The target is Gene 25-like lysozyme from Oscillospiraceae.

Target sequence: MTLGEAKIQLASSTMEDAEDICECLKVLYSARAGEQGLDRDFGISLDAVDKPTSVAKALLAAEIVRKTKKYEPRVEVVRIEWDTSKVGQGVLIPKVVLRSV

Starting nanobody, numbered sequentially along the chain: EVQLVESGGGLVQPGGSLRLSCAASGFPFSKYTMSWVRQAPGKGLEWIGEIDTDGDADYNPSLKSLVTISRDNSKNTLYLQMNSLRAEDTATYYCTAISVDDDSLYPSETYWGQGTTVTVSS

All structures and effects on binding described here are a prediction model's presumably reasonable estimates, not measurements.

The first mutant carries E109T. In the binder's CDR3 loop, E109 lies close to the target's E81, another negative charge. Should E109T be adopted, the target is predicted to be held more tightly. T109 rests against target R79, while binder I98 gains contact with target S54 and binder S108 with target W82. Relief of charge repulsion probably lets the loop settle against the surface. This mutant becomes the best design so far.

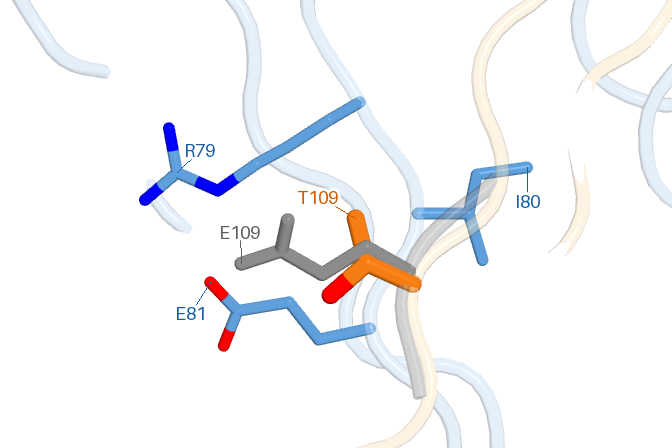
E109T beside target R79, I80 and E81, with the old side chain in gray, the new one in orange and target residues in blue. In every panel, a dashed line is a polar contact in that particular model; the discussion ignores those that don't recur across predictions.

The next mutant adds E50I+D102L+S108D. E50 in CDR2 hydrogen bonds to target S54, while D102 and S108 in CDR3 hydrogen bond to target T84 and K57, respectively. This variant is predicted to leave the binder less able to bind. D108 forms a salt bridge with K57, but I50 merely lies against S54, L102 has no lasting contact, and binder Q114 loses a hydrogen bond to target K69. The new charge pair apparently cannot repay the lost bonds, and the mutations are dropped.

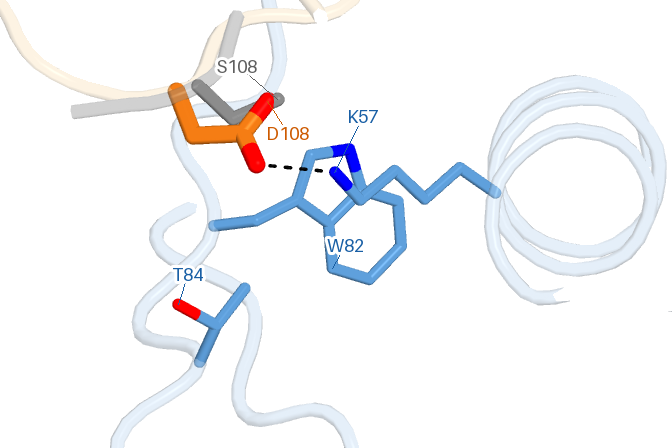
S108D with target K57, W82 and T84.

In S35G+T109D+T110V, the CDR1 residue S35 starts out grazing target A58, and T109 lies against target R79. T110, also in CDR3, touches target A61, hydrogen bonds to target W82 and pairs its backbone with target I80. The model predicts greatly impaired binding. No reliable arrangement of the complex emerges, so new contacts are unknown. Returning an acid near target E81 and removing the hydroxyl at binder position 110 are both plausible causes. The set is discarded.

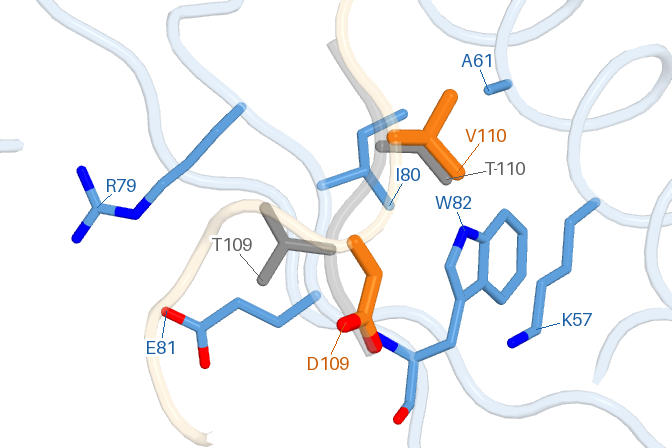
T110V and T109D among target K57, A61, R79, I80, E81 and W82.

S35W on its own replaces the small serine next to target A58 with the largest side chain. The expected effect is that binding gets much weaker. The model cannot place this binder with confidence. Tryptophan probably needs more room than the facing target helix allows, and S35 stays.

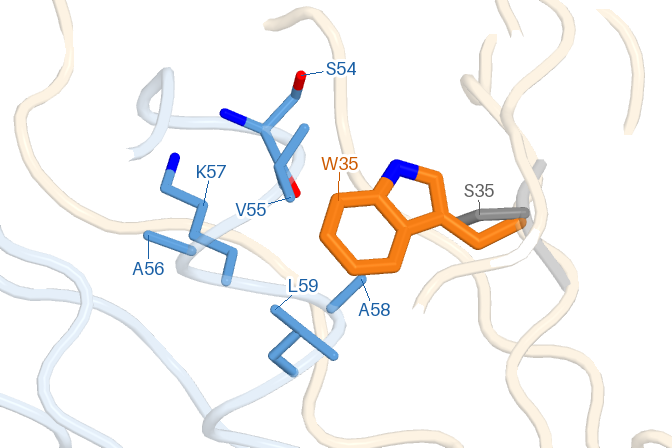
S35W laid onto the earlier design's pose, with target residues S54 through L59.

V100D puts an acid in place of a CDR3 valine that has no persistent contact with the target. Should it be adopted, the target is expected to be held about equally tightly. D100 finds no partner either, and binder I98 loses its contact with target S54 at no evident cost. Position 100 seems tolerant because it lies outside the interface. The mutation is not carried forward here.

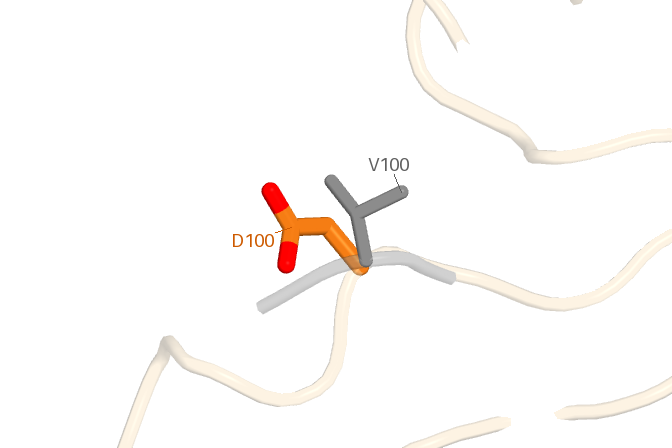
V100D, with no target residue near enough to be drawn.

S108T+T109I+T110G alters three consecutive CDR3 residues. On the target, S108 engages K57 and W82, T109 meets R79, and T110 contacts A61, I80 and W82. The variant is modelled as less able to bind. Both backbone hydrogen bonds, to W82 and I80, survive, but the side-chain bonds to K57 and W82 disappear, along with the contact at A61. I109 only skims the surface, and binder I98 and P107 lose their contacts with target S54 and E81. Backbone pairing thus appears to need support from the side chains, and glycine may also loosen the segment. None of these mutations is kept.

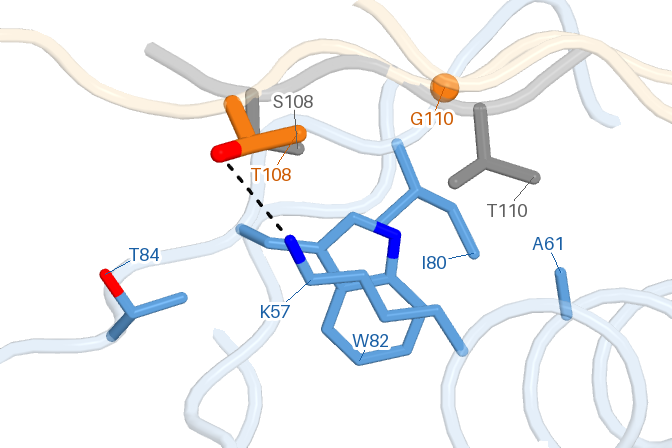
S108T and T110G with target K57, A61, I80, W82 and T84.

S35Y+P107R+S108E changes the serine near target A58, the CDR3 proline that leans on target E81, and the serine bonded to target K57. The computed result is severely impaired binding, with no dependable pose to inspect. Crowding by tyrosine would agree with the behavior of S35W, although the other two mutations may contribute. The best design so far is unchanged.

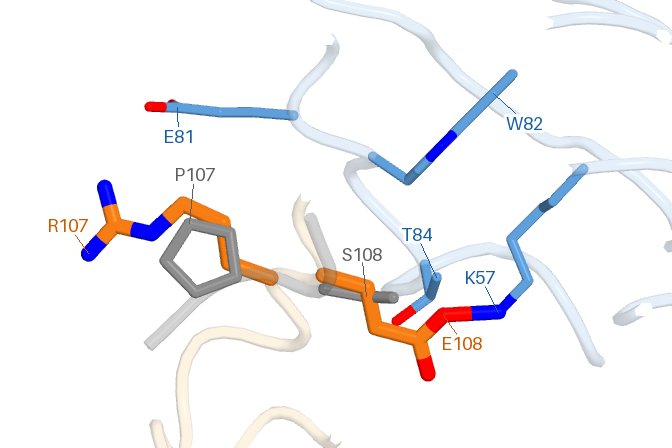
S108E and P107R with target K57, E81, W82 and T84.

E50Y replaces the CDR2 glutamate that hydrogen bonds to target S54. The predicted effect is that binding gets much weaker. Y50 lies against target V55 instead. Elsewhere, binder V37 loses contact with target L59, and binder Q39 and Q114 lose hydrogen bonds to target R66 and K69. Such scattered losses suggest that the ring both removes a polar anchor and shifts the framework against the target's helical surface. E50 is retained.

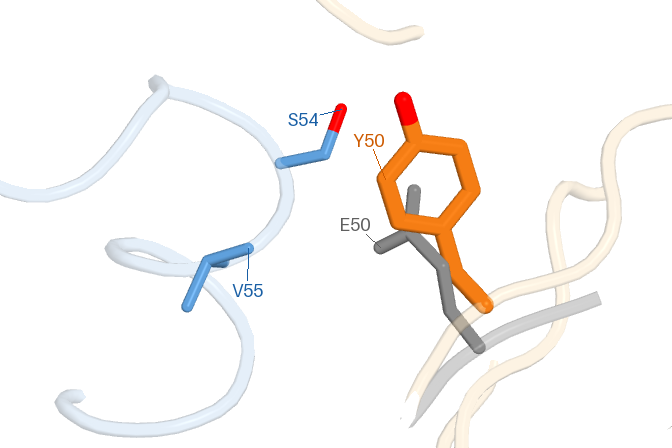
E50Y beside target S54 and V55.

T110P replaces the threonine that touches target A61 and hydrogen bonds to target I80 and W82. Should it be adopted, the target is predicted to be held far more weakly. The model finds no trustworthy pose, but chemistry suggests a reason. Proline lacks both the hydroxyl and the backbone amide hydrogen, and its ring restricts the chain, making it poorly suited to pairing with a target strand. T110 stays.

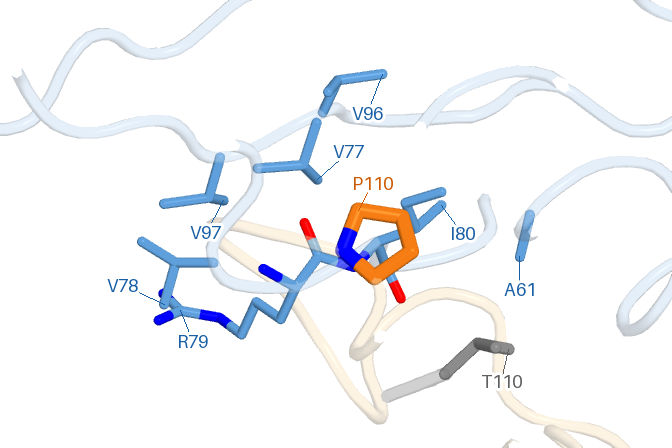
T110P laid onto the earlier design's pose, with target A61, V77 through I80, V96 and V97.

P107H+S108E+T109E changes binder residues whose target partners include E81, K57 and R79, respectively. This variant is expected to leave the binder less able to bind. H107 touches target D83, and E108 forms a salt bridge with K57 while preserving the backbone bond to target W82. E109, however, again sits near the like charge of E81. The restored repulsion may outweigh the salt bridge, in keeping with the first mutant. The set is rejected.

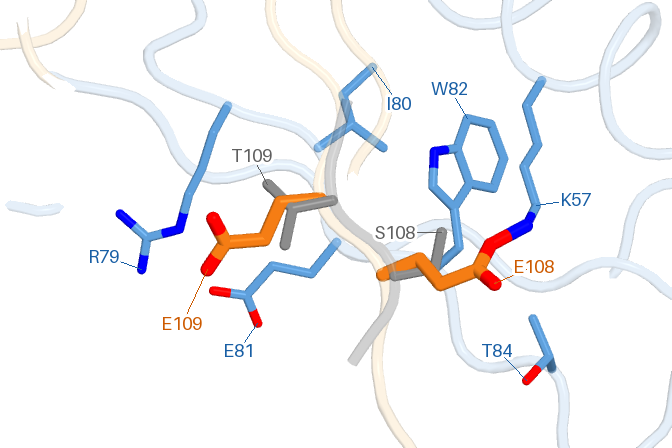
S108E and T109E with target K57, R79, I80, E81, W82 and T84.

K31R+A57T+I98T makes one mutation in each CDR. Binder K31 and A57 have no regular target contact, whereas I98 lies against target S54, K57 and A58. The model predicts improved binding. R31 and T57 remain outside the interface, T98 only brushes K57, and binder T110 loses its close packing with target W82 while keeping the hydrogen bond. These contacts do not explain the gain, and no single mutation can be credited. All three join E109T in the best design so far.

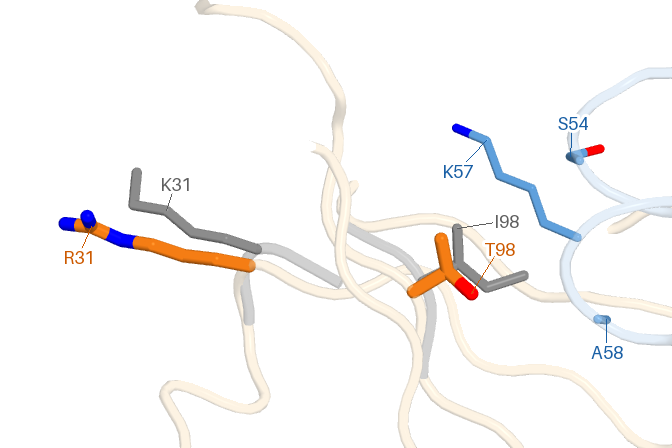
I98T and K31R, shown with target S54, K57 and A58.

T96K+T98V+T110V falls entirely within CDR3. T96 and T98 lightly touch target A58 and K57, respectively, and T110 holds target A61, I80 and W82. The computed effect is that binding gets much weaker, and the binder's placement becomes uncertain. A long, charged lysine may fit badly beside A58, and valine at position 110 mimics threonine's shape without its hydroxyl. These possibilities cannot be separated, and all three threonines stay.

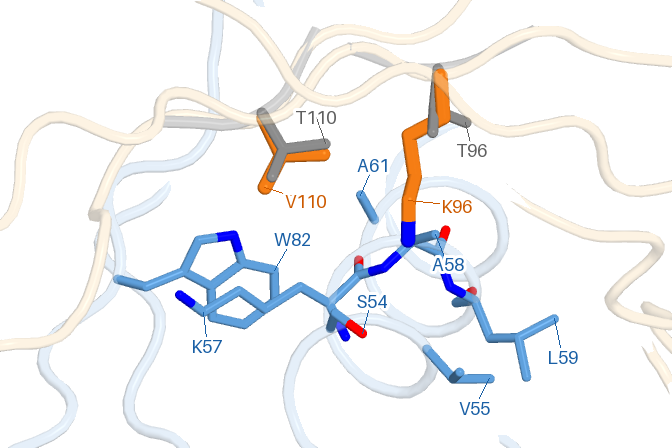
T110V and T96K laid onto the earlier design's pose, with target S54, V55, K57, A58, L59, A61 and W82.

E50D+T109S+Y111D shortens the acid bonded to target S54 and replaces two CDR3 residues that rest against target R79. Should these mutations be adopted, the target is expected to be held far more weakly. D50 makes no stable contact, S109 turns to target E81, which binder P107 no longer touches, and D111 only grazes target V78 and R79. Aspartate may be too short at position 50, and at position 111 it gives up the ring's packing without gaining a salt bridge. The mutant is set aside.

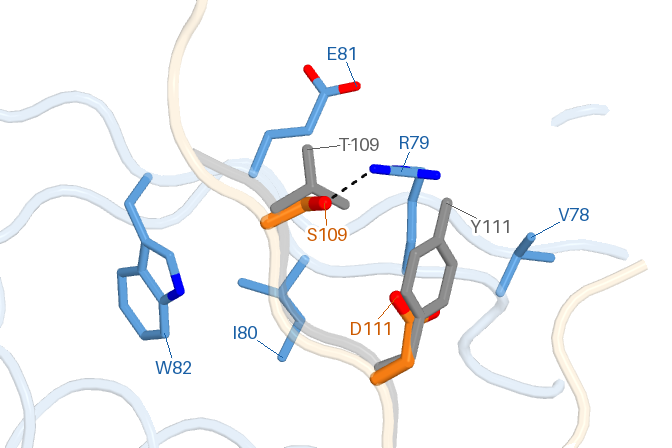
T109S and Y111D along target residues V78 through W82.

L105G removes the side chain of a CDR3 leucine with no sustained target contact. The variant is predicted to leave the binder about as able to bind as before. G105 also stays clear of the target, so the leucine probably contributes little to the interface. The best design so far keeps L105.

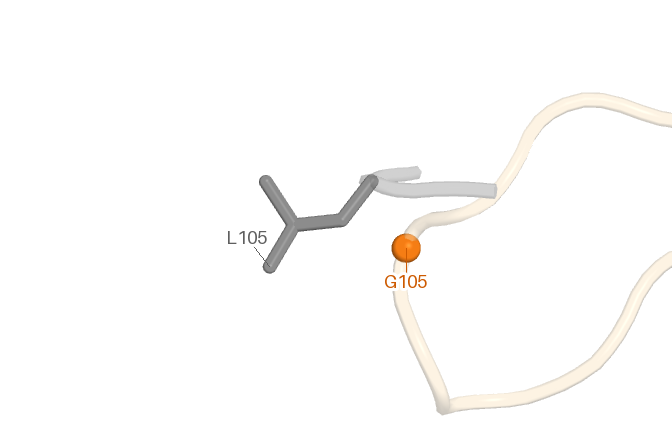
L105G, with no target residue within drawing distance.

P28T+D56T+S104Y changes positions in CDR1, CDR2 and CDR3, none of which consistently touches the target. The model output is essentially unaltered binding. Even the large tyrosine acquires no lasting contact, which suggests that these side chains have little to do with recognition. The combination is not taken up.

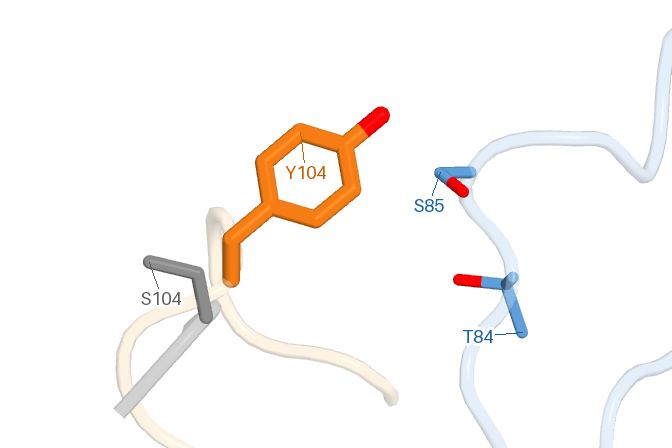
S104Y near target T84 and S85.

S35R+T98V+S108G alters two binder residues that lightly touch target A58 and K57, together with the serine that bonds to target K57 and W82. The predicted effect is that binding gets much weaker. No convincing complex is obtained. Arginine may crowd position 35, as tryptophan seems to, while glycine at 108 removes a hydroxyl and adds flexibility. The mutations are left behind.

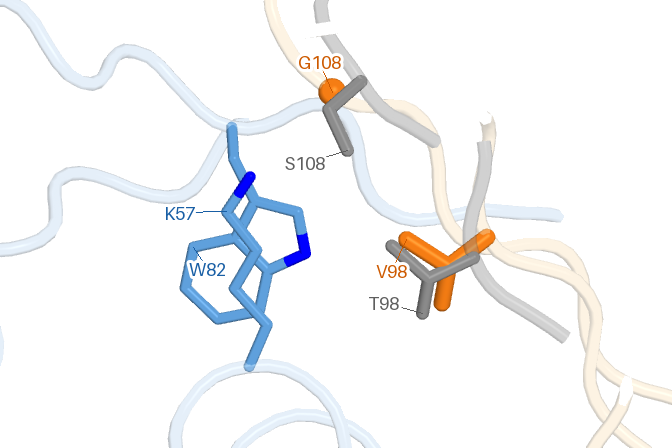
S108G and T98V with target K57 and W82.

P28T+V100D+Y106N replaces one CDR1 and two CDR3 residues, all without a regular partner on the target. Should it be adopted, the target is predicted to be held more tightly. The new residues also lack stable contacts, so the interface offers no direct explanation. V100D alone and P28T in another combination make little difference in the earlier mutants, but Y106N is never tested alone, and the three might act together on loop shape. All three are kept.

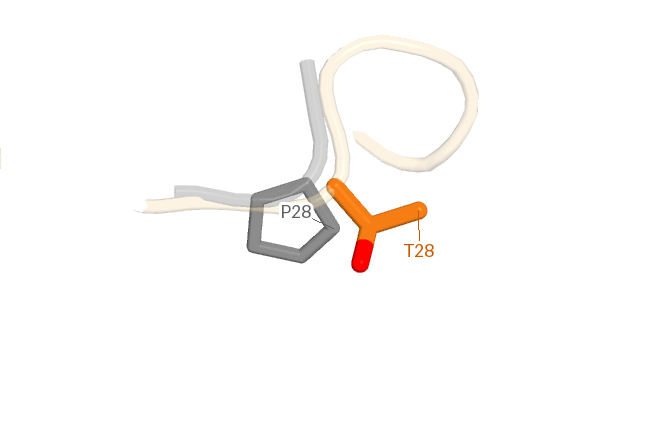
P28T, with no target residue close enough to appear.

This mutant is the best design overall. It carries P28T+K31R+A57T+I98T+V100D+Y106N+E109T, has a confidently modelled interface, and is predicted to bind far better than the starting nanobody.

Final sequence: EVQLVESGGGLVQPGGSLRLSCAASGFTFSRYTMSWVRQAPGKGLEWIGEIDTDGDTDYNPSLKSLVTISRDNSKNTLYLQMNSLRAEDTATYYCTATSDDDDSLNPSTTYWGQGTTVTVSS

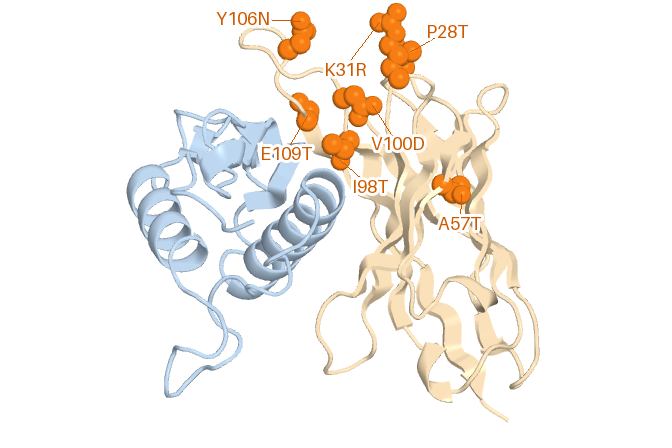
The whole final complex, with the target in pale blue, the binder in pale orange and side chains that differ from the start as orange spheres.

The predictions favor a binder whose CDR3 pairs with the target strand, with backbone bonds from positions 108 and 110 to target W82 and I80. Small hydroxyl side chains suit both positions, S108 reaching target K57 and T110 reaching W82. A neutral threonine at 109 and an aromatic Y111 lie against target R79, while P107 meets target E81 and D102 bonds to target T84. In CDR2, glutamate at 50 appears to have the length and polarity needed for target S54.

The framework supplies a largely hydrophobic face, whose requirements these mutants do not test. Binder V37, L45 and W47 cover target V55, L59, A62 and E63, binder Q39 meets target R66, and binder W112 lies against target V65 and V77 through I80.

The predictions disfavor bulk at binder position 35, an aromatic ring at 50, an acid at 109 and proline at 110. Combinations that remove the hydroxyl at 110 or introduce a salt bridge from 108 to target K57 also fare poorly. They favor preserving the hydrogen bonds of the core, keeping negative charge away from target E81, and varying the loop positions around the edge of the interface.